Nanobody variants against a TIR domain-containing protein from Mytilus coruscus

Target sequence: MRRMYRHYRKLQDETTSYEFDAFVVYSSNDTTLVKDTLVQFLEKDNDFKLCLHQRDFRAGENIVDNIIDAICKSREVVIVITQEYLDSQWGKFEIDMSRMQLHQRNKNMLILIMLEDISYQRMPDSLKHIWQGIICLEIDENLFQLNIIDQNSMFGKRLFESLKT

Starting nanobody, numbered sequentially along the chain: QVQLVESGGGLVQAGASLRLSCAASGSTTYVSNAYMGWYRQAPGKQRELVAAINYFTEETNYADSVKGRFTISRDRAKNMVYLQMNSLKPEDTAVYYCNFAQKFLDELEESWGQGTQVTVSS

This is the structural model for those sequences.
């Protein structure tokens, strides 16, 4: 298995310039939470450039054409994980990622933000196969209830460090 | 910061079984490369790894000296890690420490329990 080698290759491609620091993928049911926590923390408080599927694919402000384009223009991919996201959206995202790898170099680091306590055994097999090459961050239940990401919390520090160059 | 409290140590005869428990508490953000495990240290010897389990995948790793006799397991709901020790030998006598370790962006972060004594008499 080449799990360590893929991780090293992602790190070695850090000199490439990207339009976005992260493409953020989430279920539409989590739009308010993503806006009030991740967008506030990453864009407003820390000046990261985000591409959001629900926001940045709108026709009148069409910044990106599709998910493949968003992945190509973004340095990192952040996925907000709930059971509903895994059940309804992961399959489509996996297909789009596979198409991107066939046509372009693989350079993305996947960062998973776990909003629910989902066991590894319940993850899709395709996600399990790449598990060692991703960053997984579990959110503190107290932070989740407050809908605030604190810059000084362990979660806030790690999320920030995952996205800075 | 994760706090770890071990329990379940004691004095047993050779060939007996013992189960160690480690309760983890505290606020933390776990990463994909995170492990819980057991180390042991006999008097005058270096601390050595006994068993480890990946926090997410639950893949296990054992010292050669305990393979087939010891089993590490985890209860995710209770945030507990266990070490089932079967066929105990006098050379298993040591203080057993619970450990949590994770590596985030090449930085190692560790927490240790205070230890629980296991004594195996012949």
């Amino acid at each position: 298995m080449r799990r360590m080698y893929r991780h090293y290759r992602k790190l070695q491609d850090e000199t490439t310039s990207y339009e976005f620091d992260a493409f953020v993928v989430y279920s539409s049911n989590d739009t308010t939470l993503v806006k009030d926590t991740l967008v506030q923390f990453l864009e407003k408080d820390n000046d990261f450039k985000l591409c959001l599927h629900q926001r940045d694919f709108r026709a009148g402000e069409n910044i990106v054409d599709n998910i493949i384009d968003a992945i190509c223009k973004s340095r990192e991919v952040v996925i907000v994980i709930t059971q509903e996201y895994l059940d309804s959206q992961w399959g489509k995202f996996e297909i789009d990622m596979s198409r991107m790898q066939l046509h372009q170099r693989n350079k993305n680091m996947l960062i998973l933000i776990m909003l629910e306590d989902i066991s590894y055994q319940r993850m899709p097999d395709s996600l399990k196969h790449i598990w060692q090459g991703i960053i997984c961050l579990e959110i503190d239940e107290n932070l989740f209830q407050l809908n605030i990401i604190d810059q000084n919390s362990m979660f806030g520090k790690r999320l920030f460090e995952s996205l800075k160059t | 910061q994760v706090q770890l409290v071990e329990s379940g140590g004691g004095l047993v005869q050779a060939g007996a079984s013992l189960r160690l428990s480690c309760a983890a508490s505290g606020s933390t953000t776990y990463v994909s490369n995170a492990y819980m495990g057991w180390y042991r240290q006999a008097p005058g010897k270096q601390r050595e790894l006994v068993a480890a389990i990946n926090y997410f995948t639950e893949e296990t790793n054992y010292a050669d000296s305990v393979k087939g006799r010891f089993t590490i397991s985890r209860d995710r709901a209770k945030n507990m890690v266990y070490l089932q020790m079967n066929s105990l030998k006098p050379e298993d006598t040591a203080v057993y420490y619970c450990n949590f370790a994770q590596k985030f962006l090449d930085e190692l972060e560790e927490s240790w329990g205070q230890g629980t004594q296991v004594t195996v008499s012949s």

Every structure and every effect on binding described here comes from computation, with nothing measured in the lab.

1. What do V31F in CDR1 and F56M in CDR2 do together? Prediction: The modelled interaction is about as strong as before. F31 adds target I135 and L137 to valine's contact with R158, while M56 keeps target W131 and trades C136 and E138 for Y120 and M123. Binder T29 and Y30 lose hydrogen bonds, possibly offsetting any gains. The starting design remains the template, the best design so far and the basis for the next variant.

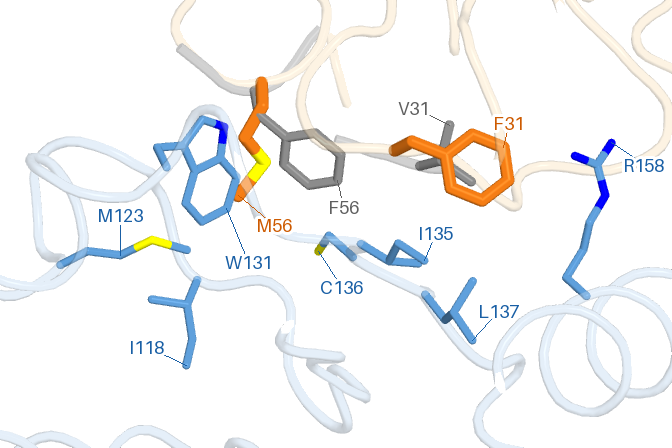
V31F and F56M near target M123, W131, I135 and R158, with old side chains gray, new ones orange and target residues blue. Here and below, any dashes link polar atoms that lie close in one sampled model; only those that persist from model to model count as bonds in the text.

2. How does T57Y in CDR2 affect binding? Prediction: Predicted binding is essentially unchanged. Like threonine, tyrosine rests against target Y120 and W131, and it adds a hydrogen bond to Q132. That bond may be worth little because water competes for the same groups. The template keeps T57.

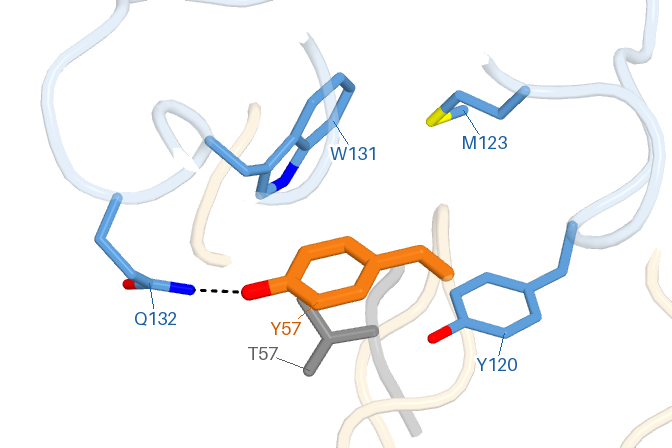
T57Y with target Y120, W131 and Q132.

3. What follows from F104N in CDR3? Prediction: The variant underperforms badly in silico. Phenylalanine lies against target L137, R158 and E161, whereas the asparagine variant cannot be placed reliably, so its contacts are unknown. A small polar amide probably cannot replace the ring's broad nonpolar surface. F104 stays.

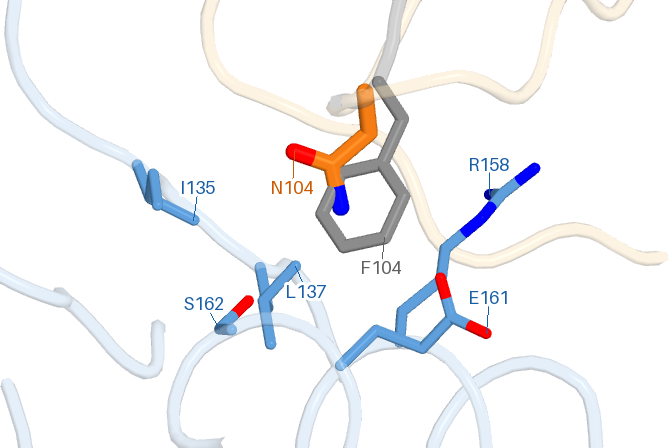
F104N with target L137, R158 and E161.

4. What about V31H in CDR1? Prediction: There is no appreciable change in computed binding. Histidine contacts target I135 where valine met R158, and neighboring binder residues T29 and Y30 lose hydrogen bonds. The loop appears able to rearrange at little net cost, and the swap is set aside.

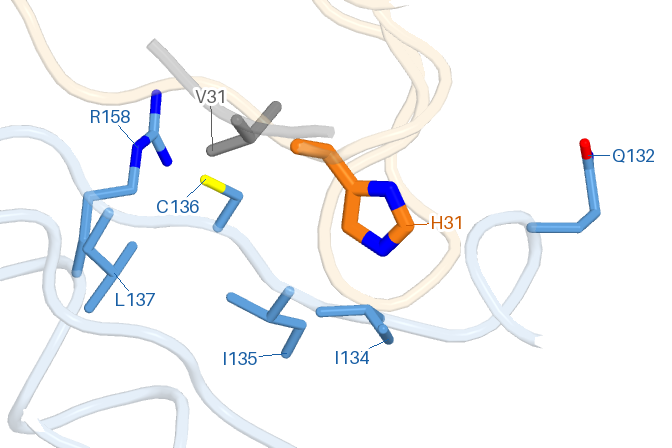
V31H with target I135, L137 and R158.

5. What happens with Q102E in CDR3? Prediction: The modelled interaction gets stronger. Glutamine only grazes target R158, but the similarly sized, negatively charged glutamate forms a salt bridge with it, the likely source of the gain. CDR1 also shifts: binder T29 exchanges its hydrogen bonds to target F155 and R158 for a backbone bond with E138, and binder Y30 settles against target I135 and L137. Q102E enters the template.

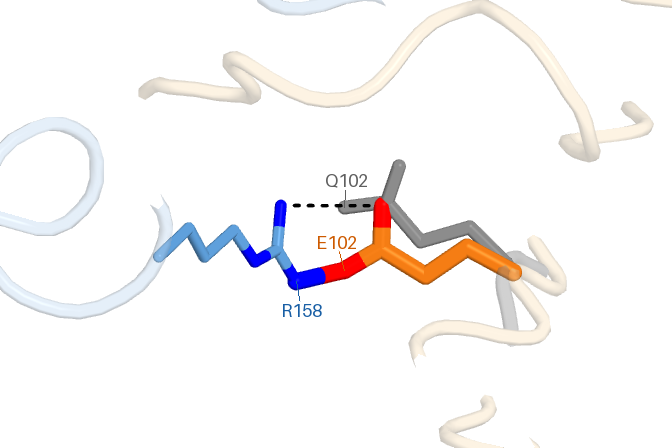
Q102E with target R158.

6. Does E107K, also in CDR3, make a difference? Prediction: Predicted binding holds level. Neither glutamate nor lysine makes lasting contact with the target, which probably explains why reversing the charge matters so little. The template retains E107.

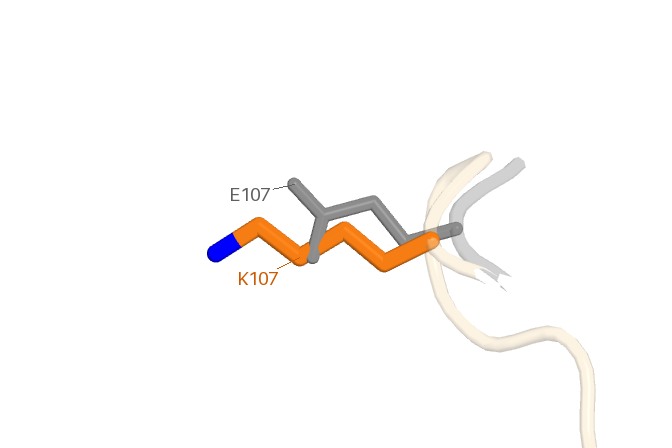
E107K, with no target residue near enough to be drawn.

7. How do Y30F and S32D fare together in CDR1? Prediction: They underperform the template in silico. Tyrosine sits against target I135, L137 and R158, while phenylalanine makes only glancing contacts. Serine hydrogen-bonds to the backbone of target I134 and C136; aspartate loses those bonds and keeps only a contact with W131. A charged carboxylate may suit that backbone less well than a hydroxyl, though either swap could be responsible. Neither is kept.

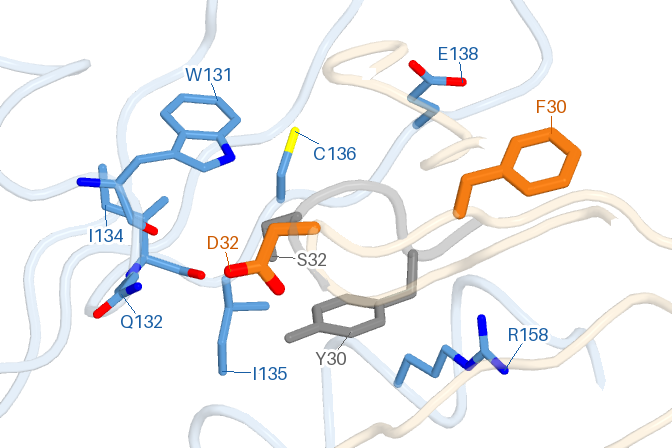
Y30F and S32D with target W131, I134, I135, C136 and R158.

8. What does Y30L in CDR1 do? Prediction: Predicted binding is improved. Leucine merely brushes target C136, L137 and R158, giving up tyrosine's closer contacts, so the benefit seems indirect. Binder S32 gains a backbone-to-backbone hydrogen bond with target C136, and binder F56 reaches target M114 and S119, although framework R76 loses its salt bridge to target E138. The smaller side chain may let the loops seat more snugly. Y30L joins Q102E in the template.

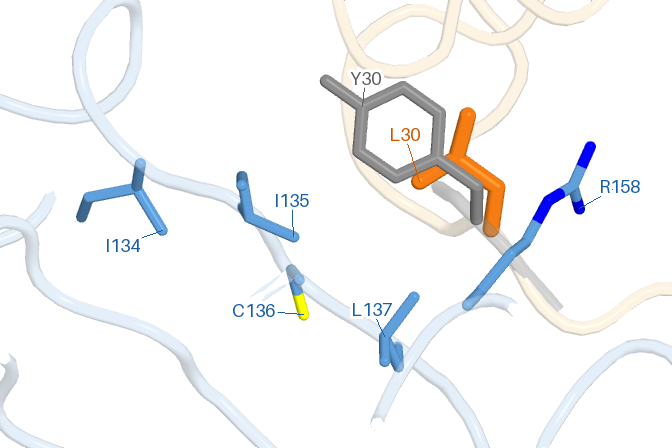
Y30L with target I135, C136, L137 and R158.

9. What comes of pairing S32G in CDR1 with F56D in CDR2? Prediction: The modelled interaction gets much weaker. Glycine loses serine's hydrogen bonds to target I134 and C136. Phenylalanine covers target M114, S119, Y120, M123 and W131, of which aspartate reaches only W131. Both the missing hydroxyl and a charge on this largely nonpolar patch are plausible causes. The template stands.

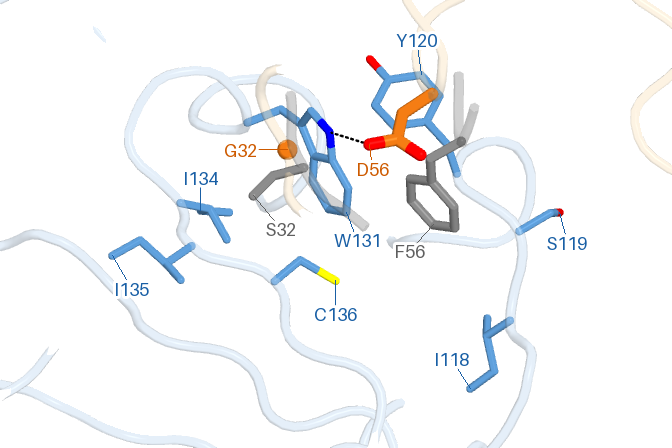
S32G and F56D with target Y120, W131, I134 and C136.

10. How does the binder respond to T29L in CDR1 plus E109L in CDR3? Prediction: Predicted binding is reduced. L29 preserves the backbone bond to target E138 but loses threonine's contacts with M154 and F155 and its hydrogen bond to R158. L109 cannot form glutamate's salt bridge to that same arginine. Removing polar partners from target R158 probably hurts, though the two effects cannot be separated. Both swaps are dropped.

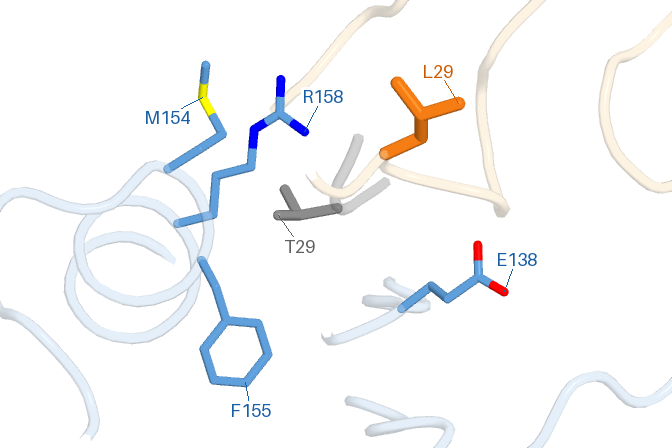
T29L with target E138, M154, F155 and R158.

11. What is the effect of T28I in CDR1? Prediction: The variant performs on a par with the template in silico. Threonine and isoleucine alike just skim target E138. Elsewhere, binder S32 meets target W131, binder L105 meets target I135, and the salt bridge from binder R76 to target E138 returns, all without a clear net benefit. The template is left as it is.

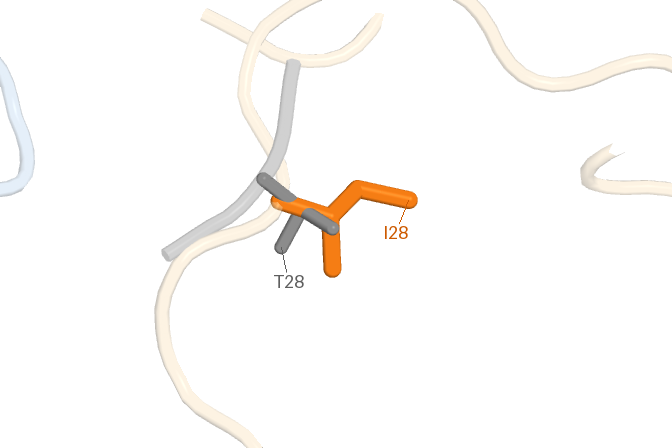
T28I, with no target residue within drawing range.

12. Where do F56N in CDR2 and L105M in CDR3 lead? Prediction: Computed binding falls sharply. Asparagine retains only target W131 from the broad patch under phenylalanine, while methionine touches target E161 just as leucine does. The contacts point toward position 56, where even an uncharged polar residue seems a poor substitute, but neither swap is tested alone. Neither is carried forward.

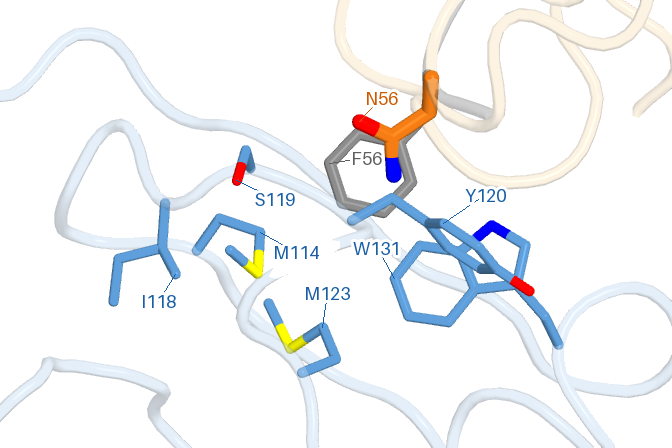
F56N with target M114, Y120, M123 and W131.

13. What if CDR1 takes both V31A and S32V? Prediction: The modelled interaction becomes far weaker. In the current template, V31 nestles among target M114, W131, C136 and E138 and bonds to C136 through its backbone; alanine hardly reaches C136. V32 touches target W131 but loses serine's hydrogen bonds to I134 and C136. Binder T29 also loses its backbone bond to target E138, suggesting that the loop loosens along the target strand. V31 and S32 remain.

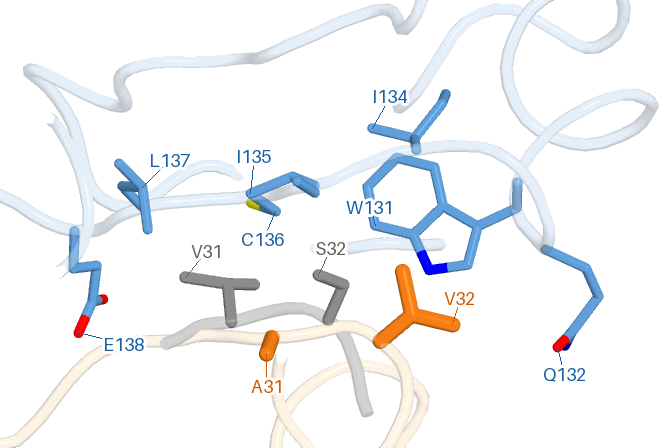
V31A and S32V with target W131, I134, C136 and E138.

14. How do T29Y and L30Y behave together in CDR1? Prediction: This variant underperforms by a wide margin in silico. Y29 spreads across target E138, D140, L143, M154 and F155 but lacks threonine's hydrogen bonds to E138 and R158. Y30 rests on target I135 and L137 more firmly than leucine, yet restoring it undoes an earlier gain. The wider contact apparently fails to make up for the lost bonds and added bulk. The template is unaltered.

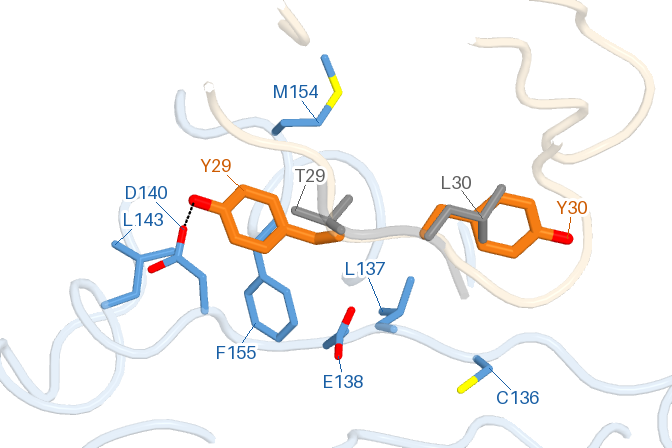
T29Y and L30Y with target L137, E138, D140, M154 and F155.

15. What results from T29V in CDR1 with F104L in CDR3? Prediction: Predicted binding declines. Valine matches threonine's shape and keeps its contacts with target E138, M154 and F155, but has no hydroxyl to bond with R158. L104 retains target R158 and E161 and adds I135, while neighboring binder L105 loses target E161. The missing hydroxyl, the missing aromatic ring or both could account for the decline. The swaps are not adopted.

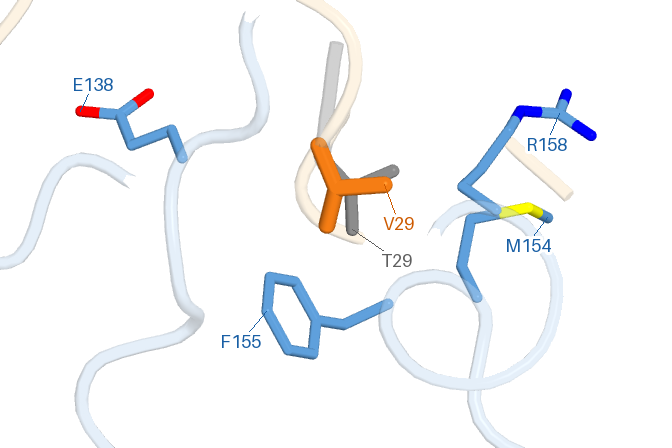
T29V with target E138, M154, F155 and R158.

16. What do T28I in CDR1 and Y55R in CDR2 do in combination? Prediction: The variant outperforms the template in silico. Both positions only graze target E138, before and after. Binder L105 gains target I135, but it also does so with T28I alone, which brings no benefit. That points to Y55R or to the pairing. Arginine might be attracted to the acidic E138 from a distance, but it forms no salt bridge, and the contacts leave the gain unexplained. Both swaps enter the template.

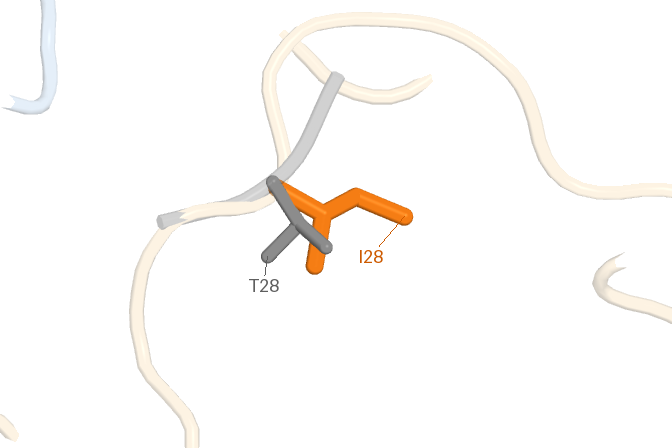
T28I, shown without target residues because none lies close enough.

17. What does T29F in CDR1 change? Prediction: The modelled interaction gets weaker. Phenylalanine keeps the backbone bond to target E138 and the contacts with M154 and F155, and adds D140, but loses the hydrogen bond to R158. Every replacement tried for T29 loses that bond, and this lone swap is the clearest sign that threonine suits the site. T29 stays.

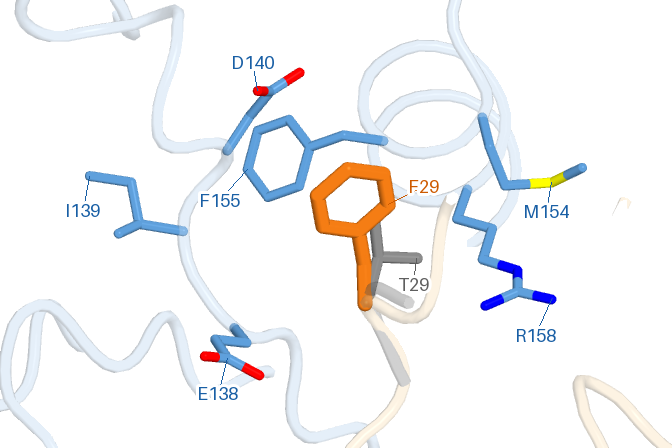
T29F with target E138, D140, M154, F155 and R158.

The best design overall is variant 16, which carries T28I, Y30L, Y55R and Q102E. Its predicted binding is much improved over the start, and its interface is modelled with confidence.

Final sequence: QVQLVESGGGLVQAGASLRLSCAASGSITLVSNAYMGWYRQAPGKQRELVAAINRFTEETNYADSVKGRFTISRDRAKNMVYLQMNSLKPEDTAVYYCNFAEKFLDELEESWGQGTQVTVSS

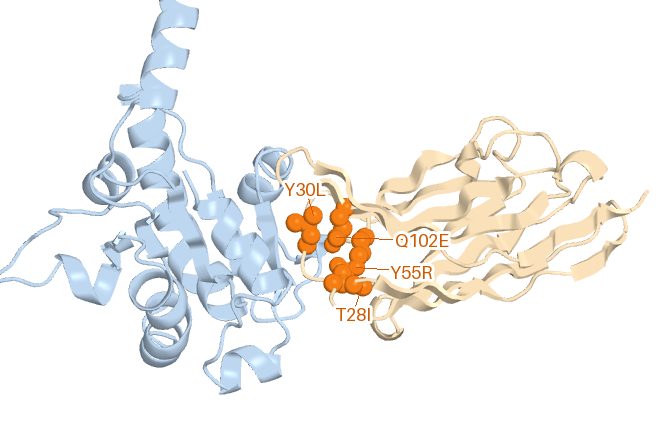
The whole final complex, with the target pale blue, the binder pale orange and the side chains that differ from the start as orange spheres.

What does this target want from a binder? The predictions favor surrounding target R158 with acidic side chains at binder positions 102 and 109, a threonine hydroxyl at 29 and an aromatic ring at 104, with L105 alongside against target I135 and E161. Along the target strand from I135 to E138, they favor backbone pairing by binder T29, V31 and S32, a small hydrogen-bonding side chain at 32, and leucine over tyrosine at 30.

The target patch around M114, Y120, M123 and W131 appears to need a sizeable hydrophobic residue at binder position 56, while framework R76 pairs with target D117. Binder positions 28, 57 and 107 tolerate the swaps tried, and R55 is favored in the company of I28. The predictions argue against small polar residues at 56 or 104, bulky ones at 29, and swaps that sacrifice the hydrogen bonds of S32, though several of these lessons rest on paired swaps.